The surface that this nanobody covered on its target, a copper-binding protein from Alphaproteobacteria, was a patch of loops beside a short stretch of helix, where phenylalanine and leucine side chains lay among serines. All structures and effects on binding described here were predicted by computation, not measured.

Target sequence: MTRSESLMLASLALTFPAATLAGQPDWSHPMPVHVDLSSFKFAPATIRLKAGQPVLLHLVNASSGGHDFTAKDFFAAASVRSSDAAKISKGSIEVAGHQSAEVALVPKAGRYSLRCSHAFHSTLGMKGTILVQ

Starting nanobody sequence: EVQLVESGGGLVQPGGSLTLSCAASGSTFSRNSFAWYRQAPGKKRELVAGIDPDGVIGYADSVKGRFTISRDNAKNSVYLQMNSLRAEDTAVYYCAVVLPQHPDKVHWGQGTLVTVSS

The predicted pose of the binder on its target:
């Protein structure tokens, strides 16, 4: 006897978890990517990533002033680990003085602009490029 | 509540020198980033130089080698030493500050006029 509740339960529970797990990025060993933030500089200024490879973006601000990692198109195209999504606001990660931040993501192929959106900073040189190949 | 008062503007001949001062009050000076901007008649206000709380300095290309920004945390003051002045440096010069809690908002002084003319 075919009942709607049996099909709905079996289809929703088994289909979503199994299909979702088969398509999920492997977050167990993301490649670490280190970026230093300082006035008026990202180091490295060109960040080179492999498309489809999970990365752990580690942003370190050793200076006393705040900086951010603003890359709106990069973050919009990437698959961000859900537990890290709240760290990104309007395409930006804020890093207070003497703090660090980590975000895991799978980047999409492309060439993306990077800047600090703090006043003066990008105009005085706090810019970069994210190249995902 | 943050207040910036510029001084030191005036008339100077081409090739001359001038020192601008900016006295700041109403916030914790040592944690703030400061900048000098300028606005010539009919032009957009443009960044000239910036200095962060660690003393790291940046300059616009048009003034590199001629202008020097500095800060004195004990006097709550920011300075712009302008050397080898040119007619195109004629502008109202503004001191600017960014507070850590509002890093995208620039607070402005009232400006001081620099005229470079023979």
């Amino acid at each position: 006897m075919t009942r709607s509740e049996s099909l709905m339960l079996a289809s929703l529970a088994l289909t979503f978890p199994a299909a979702t797990l088969a398509g999920q990025p492997d977050w167990s060993h993301p490649m670490p990517v280190h970026v230093d933030l300082s006035s008026f500089k990202f180091a490295p200024a060109t960040i080179r990533l492999k498309a489809g490879q999970p990365v752990l973006l580690h942003l370190v601000n050793a200076s006393s002033g705040g900086h951010d990692f603003t890359a709106k198109d990069f973050f919009a195209a990437a698959s961000v680990r859900s537990s890290d999504a709240a760290k990104i606001s309007k395409g930006s990660i804020e890093v207070a003085g003497h703090q660090s931040a980590e975000v895991a993501l799978v980047p999409k192929a492309g060439r993306y602009s990077l800047r600090c959106s703090h006043a003066f900073h990008s105009t005085l040189g706090m810019k970069g490029t994210i190249l995902v190949q | 509540e943050v207040q910036l008062v510029e001084s030191g503007g005036g008339l100077v001949q081409p090739g001359g020198s001038l020192t601008l001062s900016c006295a700041a009050s109403g916030s914790t000076f040592s944690r703030n980033s400061f900048a000098w901007y300028r606005q010539a008649p009919g032009k957009k206000r443009e960044l000239v130089a910036g200095i962060d709380p660690d003393g790291v300095i940046g300059y616009a290309d048009s003034v590199k080698g001629r202008f020097t920004i500095s800060r004195d945390n004990a006097k709550n003051s920011v300075y712009l030493q302008m050397n080898s002045l040119r007619a195109e440096d004629t502008a109202v010069y503004y001191c600017a500050v960014v507070l850590p809690q509002h890093p995208d908002k620039v607070h402005w002084g009232q400006g001081t006029l620099v005229t470079v003319s023979s």

Numbering runs sequentially along each chain and follows no antibody scheme. In the starting model, the target's Phe120 was surrounded by the binder's Ser33 and Ala35 (CDR1), Tyr37 and Leu47 (framework), and Val98 and Val106 (CDR3). Leu47 also lay against Thr123 and Leu124 in the target's helix. CDR2 met the target loops bearing Ser39, Phe40 and Ser64, while CDR3 met the target's His118 and Ala119.

Round 1 changed the binder's Gly58 to Pro in CDR2, and the modelled interaction got weaker. The glycine had just grazed the target's Phe40 and Leu124, whereas the proline variant could not be placed with confidence. Proline adds bulk and restricts the backbone, and either could have disturbed the fit.

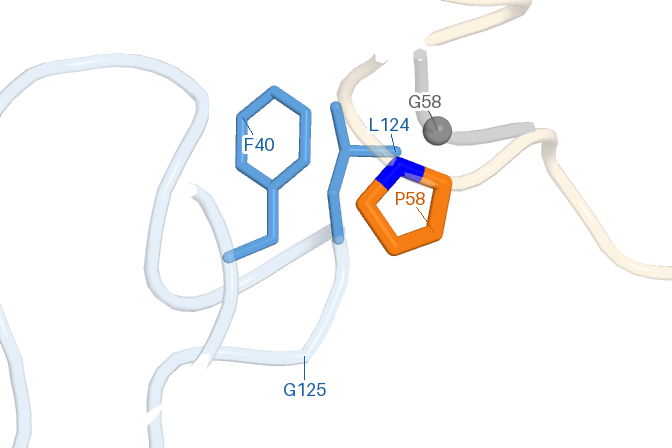
Gly58 to Pro, laid onto the earlier pose, with the old residue in gray, the new one in orange and the target's Phe40, Leu124 and Gly125 in blue. Here and below, any dashes link polar atoms that lie close in one sampled model; the text counts only contacts that most of the models share.

In round 2, Asp52 to Asn in CDR2 was predicted to be deleterious. The aspartate had rested against the target's Ser39 and hydrogen-bonded to it, but with asparagine no reliable pose emerged. The two residues are similar in size, which suggests that the charged carboxylate was the better partner for the serine.

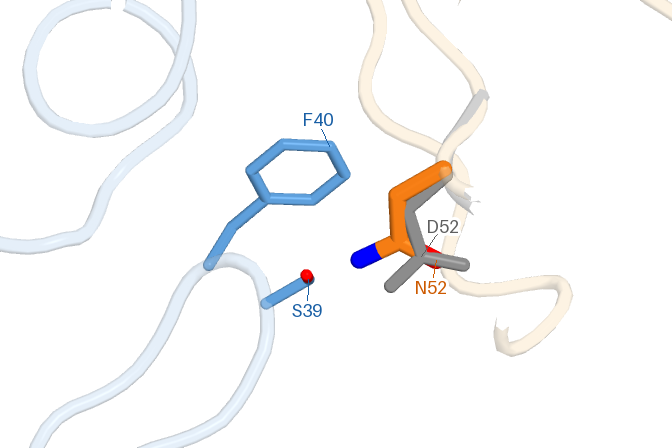
Asp52 to Asn, laid onto the earlier pose, beside the target's Ser39 and Phe40.

Round 3 changed Tyr59 to Arg in CDR2, and the modelled interaction got stronger, so this variant replaced the start as the running best. Both side chains only brushed the target's Leu124, and the binder's Val56 lost its contact with the target's Phe40. These contacts do not explain the gain.

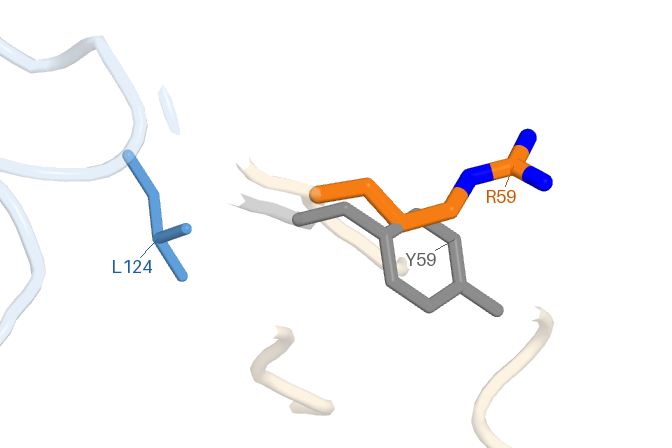
Tyr59 to Arg near the target's Leu124.

Gly58 to Ile, in round 4, made the modelled interaction much weaker. Glycine's slight contact with the target's Phe40 and Leu124 gave way to a complex of uncertain geometry. A hydrophobic side chain might seem to suit such neighbours, but there was probably no room for one.

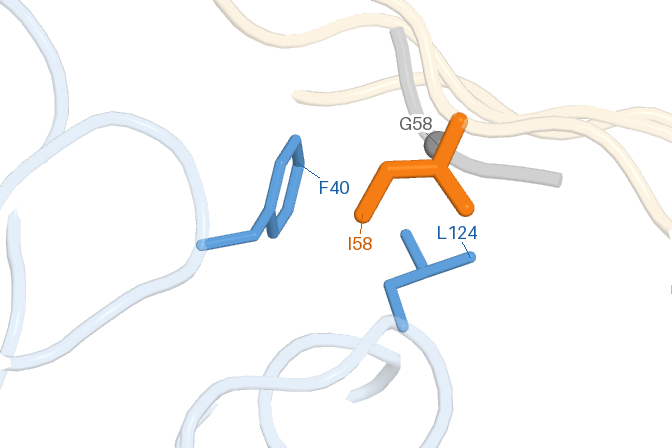
Gly58 to Ile with the target's Phe40 and Leu124.

Round 5 took Gly50 to Glu in CDR2, a substitution predicted to be strongly deleterious. This glycine had sat just within reach of the target's Phe40, Phe120 and Leu124, and the variant had no dependable pose. A glutamate here would probably crowd those nonpolar groups and bury a charge among them.

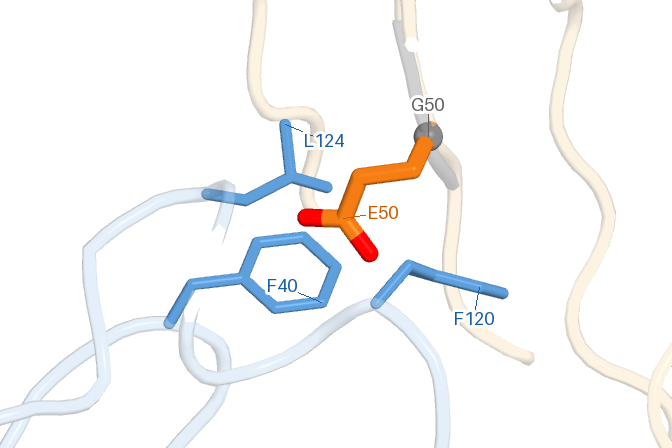
Gly50 to Glu, laid onto the earlier pose, with the target's Phe40, Phe120 and Leu124.

With Ser33 to Ile in CDR1, round 6 weakened the modelled interaction. Isoleucine touched the target's Phe120 as serine had, but the binder shifted, and its Pro103 lost both the contact with the target's His118 and a backbone hydrogen bond to Ala119. The larger side chain may have pushed the binder out of register, at a cost to a different loop.

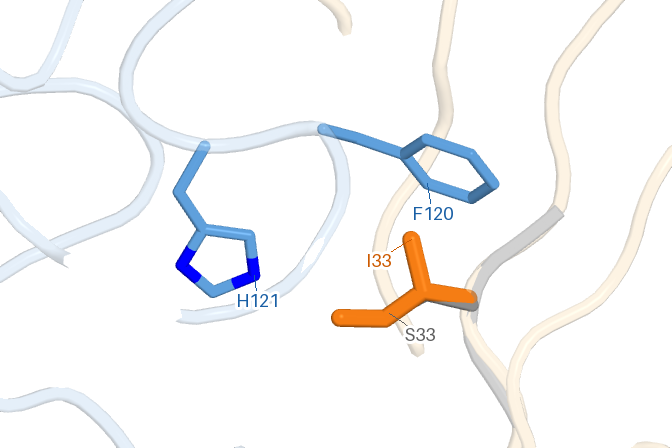
Ser33 to Ile beside the target's Phe120 and His121.

Round 7, Ile57 to Leu in CDR2, was predicted to be deleterious. Either residue made only glancing contact with the target's Phe40, so the contacts leave the loss unexplained. Isoleucine's branch near the backbone may have supported the local shape of CDR2 better.

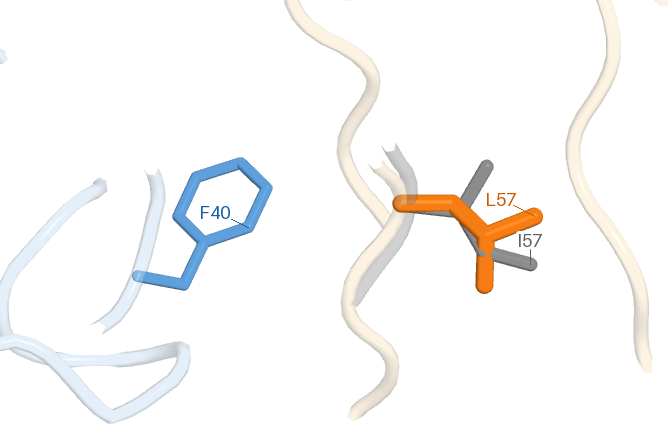
Ile57 to Leu near the target's Phe40.

When round 8 changed Gly58 to Leu, the modelled interaction became far weaker. The variant could not be reliably positioned against the target's Phe40 and Leu124, which glycine had skimmed. Proline, isoleucine and leucine differ in shape, yet all did worse, and the two larger ones did worst. The simplest inference is that this close approach leaves little space for a side chain.

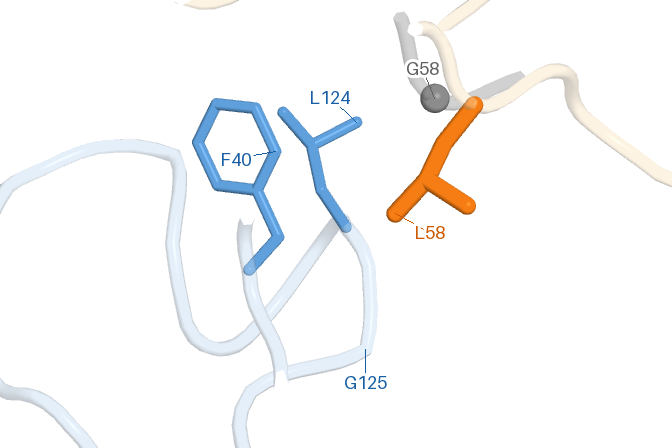
Gly58 to Leu with the target's Phe40, Leu124 and Gly125.

In round 9, Asp104 to Gly in CDR3 was predicted to be beneficial, and it joined Arg59 in the running best. The position made only marginal contact with the target's Ser117 and Ala119, before and after, so no new contact accounts for the result. Glycine may have eased the turn next to the binder's Pro103, or removed a charge that was poorly accommodated.

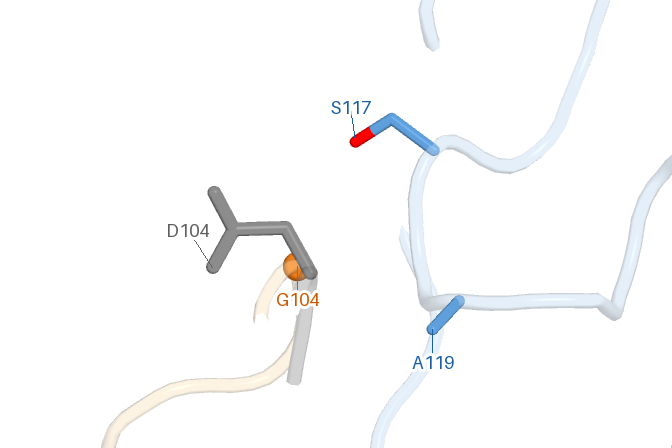
Asp104 to Gly near the target's Ser117 and Ala119.

Round 10 changed Pro103 to Ser in CDR3, and the modelled interaction got weaker. Proline had lain against the target's His118 and formed a backbone-to-backbone hydrogen bond with Ala119, whereas serine held no lasting contact. The binder's His102 gained packing and a hydrogen bond with the target's Glu94, apparently too little to compensate.

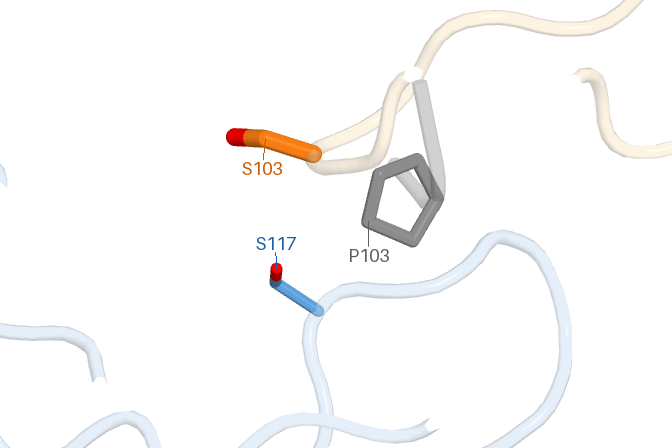
Pro103 to Ser, with the old binder laid onto the new pose, near the target's Ser117.

Pro103 to Glu, in round 11, was predicted to be strongly deleterious. The contacts with the target's His118 and Ala119 disappeared, with nothing gained elsewhere. Serine and glutamate both have a backbone carbonyl, as proline does, yet neither kept the hydrogen bond. The proline ring therefore probably held the backbone in position as well as supplying a surface for packing.

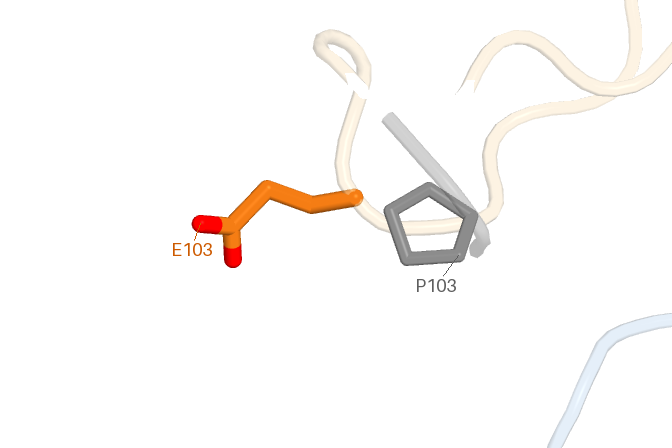
Pro103 to Glu, with the old binder laid onto the new pose and no target residue close enough to be drawn.

Round 12 changed Asp54 to Gln in CDR2 and left the modelled interaction much weaker. Aspartate had nestled against the target's Ser64, hydrogen-bonding to both its backbone and its side chain, while the variant's placement was uncertain. Glutamine is longer and neutral, and probably could not reproduce that compact arrangement.

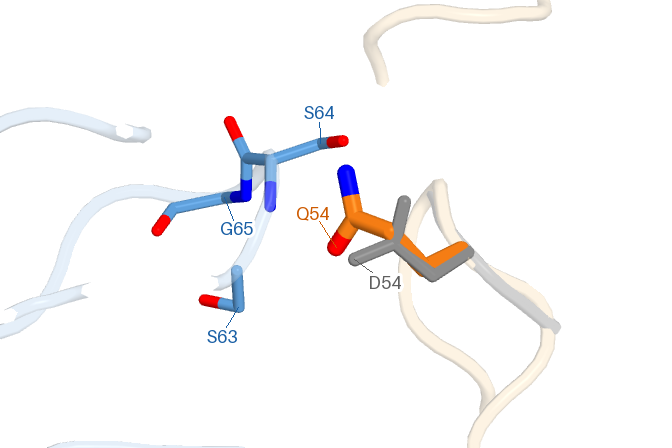
Asp54 to Gln, laid onto the earlier pose, with the target's Ser63, Ser64 and Gly65.

In round 13, Ser33 to Thr was predicted to be deleterious. Threonine kept the contact with the target's Phe120, and relative to the running best, the binder's Tyr37, Ala96 and Val106 gained contact with that residue. However, the binder's Pro53 came away from the target's Gly65. As with isoleucine, a branched side chain here seems to have kept its hold on Phe120 at the expense of another part of the interface.

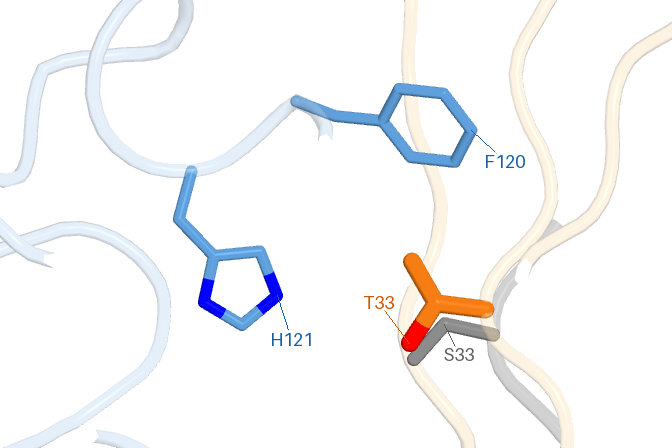
Ser33 to Thr beside the target's Phe120 and His121.

Val98 to Thr in CDR3, the substitution of round 14, was predicted to be neutral and was not carried forward. Valine had leaned on the target's Phe120, and threonine touched both Phe120 and Ala119. Their near-identical shapes suggest that fit mattered more here than a wholly nonpolar surface.

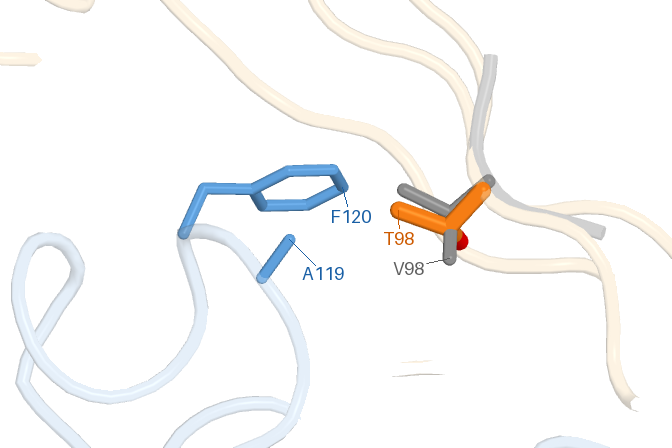
Val98 to Thr with the target's Ala119 and Phe120.

Round 15 changed Pro53 to Leu in CDR2, and the modelled interaction got much stronger, making this variant the running best. Proline had contacted the target's Gly65, while leucine covered Ser64 as well. The longer side chain may have fitted this loop more closely and sheltered the hydrogen bonds of the binder's neighbouring Asp54. The gain came even though the binder's Ser33 lost its contact with the target's Phe120.

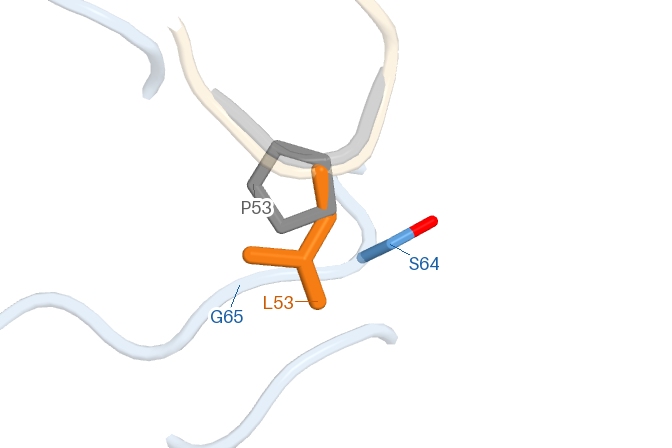
Pro53 to Leu with the target's Ser64 and Gly65.

The best design overall combined Pro53 to Leu, Tyr59 to Arg and Asp104 to Gly. Its modelled interaction was far stronger than that of the start, and its interface was predicted with confidence.

Final nanobody sequence: EVQLVESGGGLVQPGGSLTLSCAASGSTFSRNSFAWYRQAPGKKRELVAGIDLDGVIGRADSVKGRFTISRDNAKNSVYLQMNSLRAEDTAVYYCAVVLPQHPGKVHWGQGTLVTVSS

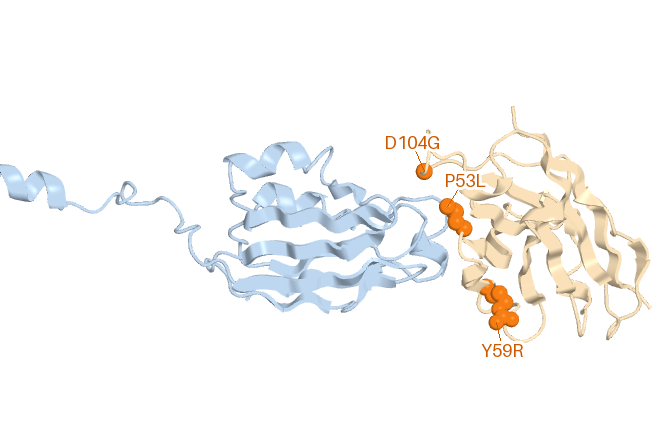
The whole final complex, with the target in pale blue, the binder in pale orange and the side chains that differ from the start as orange spheres.

For this target, the predictions favor a binder that encloses Phe120 with nonpolar side chains and grips the loops around it. In the final model, the binder's Ala35, Leu47 and Val98 formed that enclosure, with Leu47 also reaching the target's Thr123 and Leu124. Of these binder positions only 98 was varied, and it tolerated threonine. In CDR2, the predictions favor aspartates at 52 and 54 for hydrogen bonds to the target's Ser39 and Ser64, with a leucine between them to cover Ser64 and Gly65. In CDR3, they favor proline at 103 against the target's His118 and Ala119. The binder's Arg59 and Gly104 are also preferred, as is Ile57 over leucine, though direct contacts do not explain why.

The substitutions to avoid, on the same predictions, are added bulk at the binder's Gly58, glutamate at Gly50, branched residues at Ser33, amides in place of Asp52 or Asp54, and flexible polar residues in place of Pro103.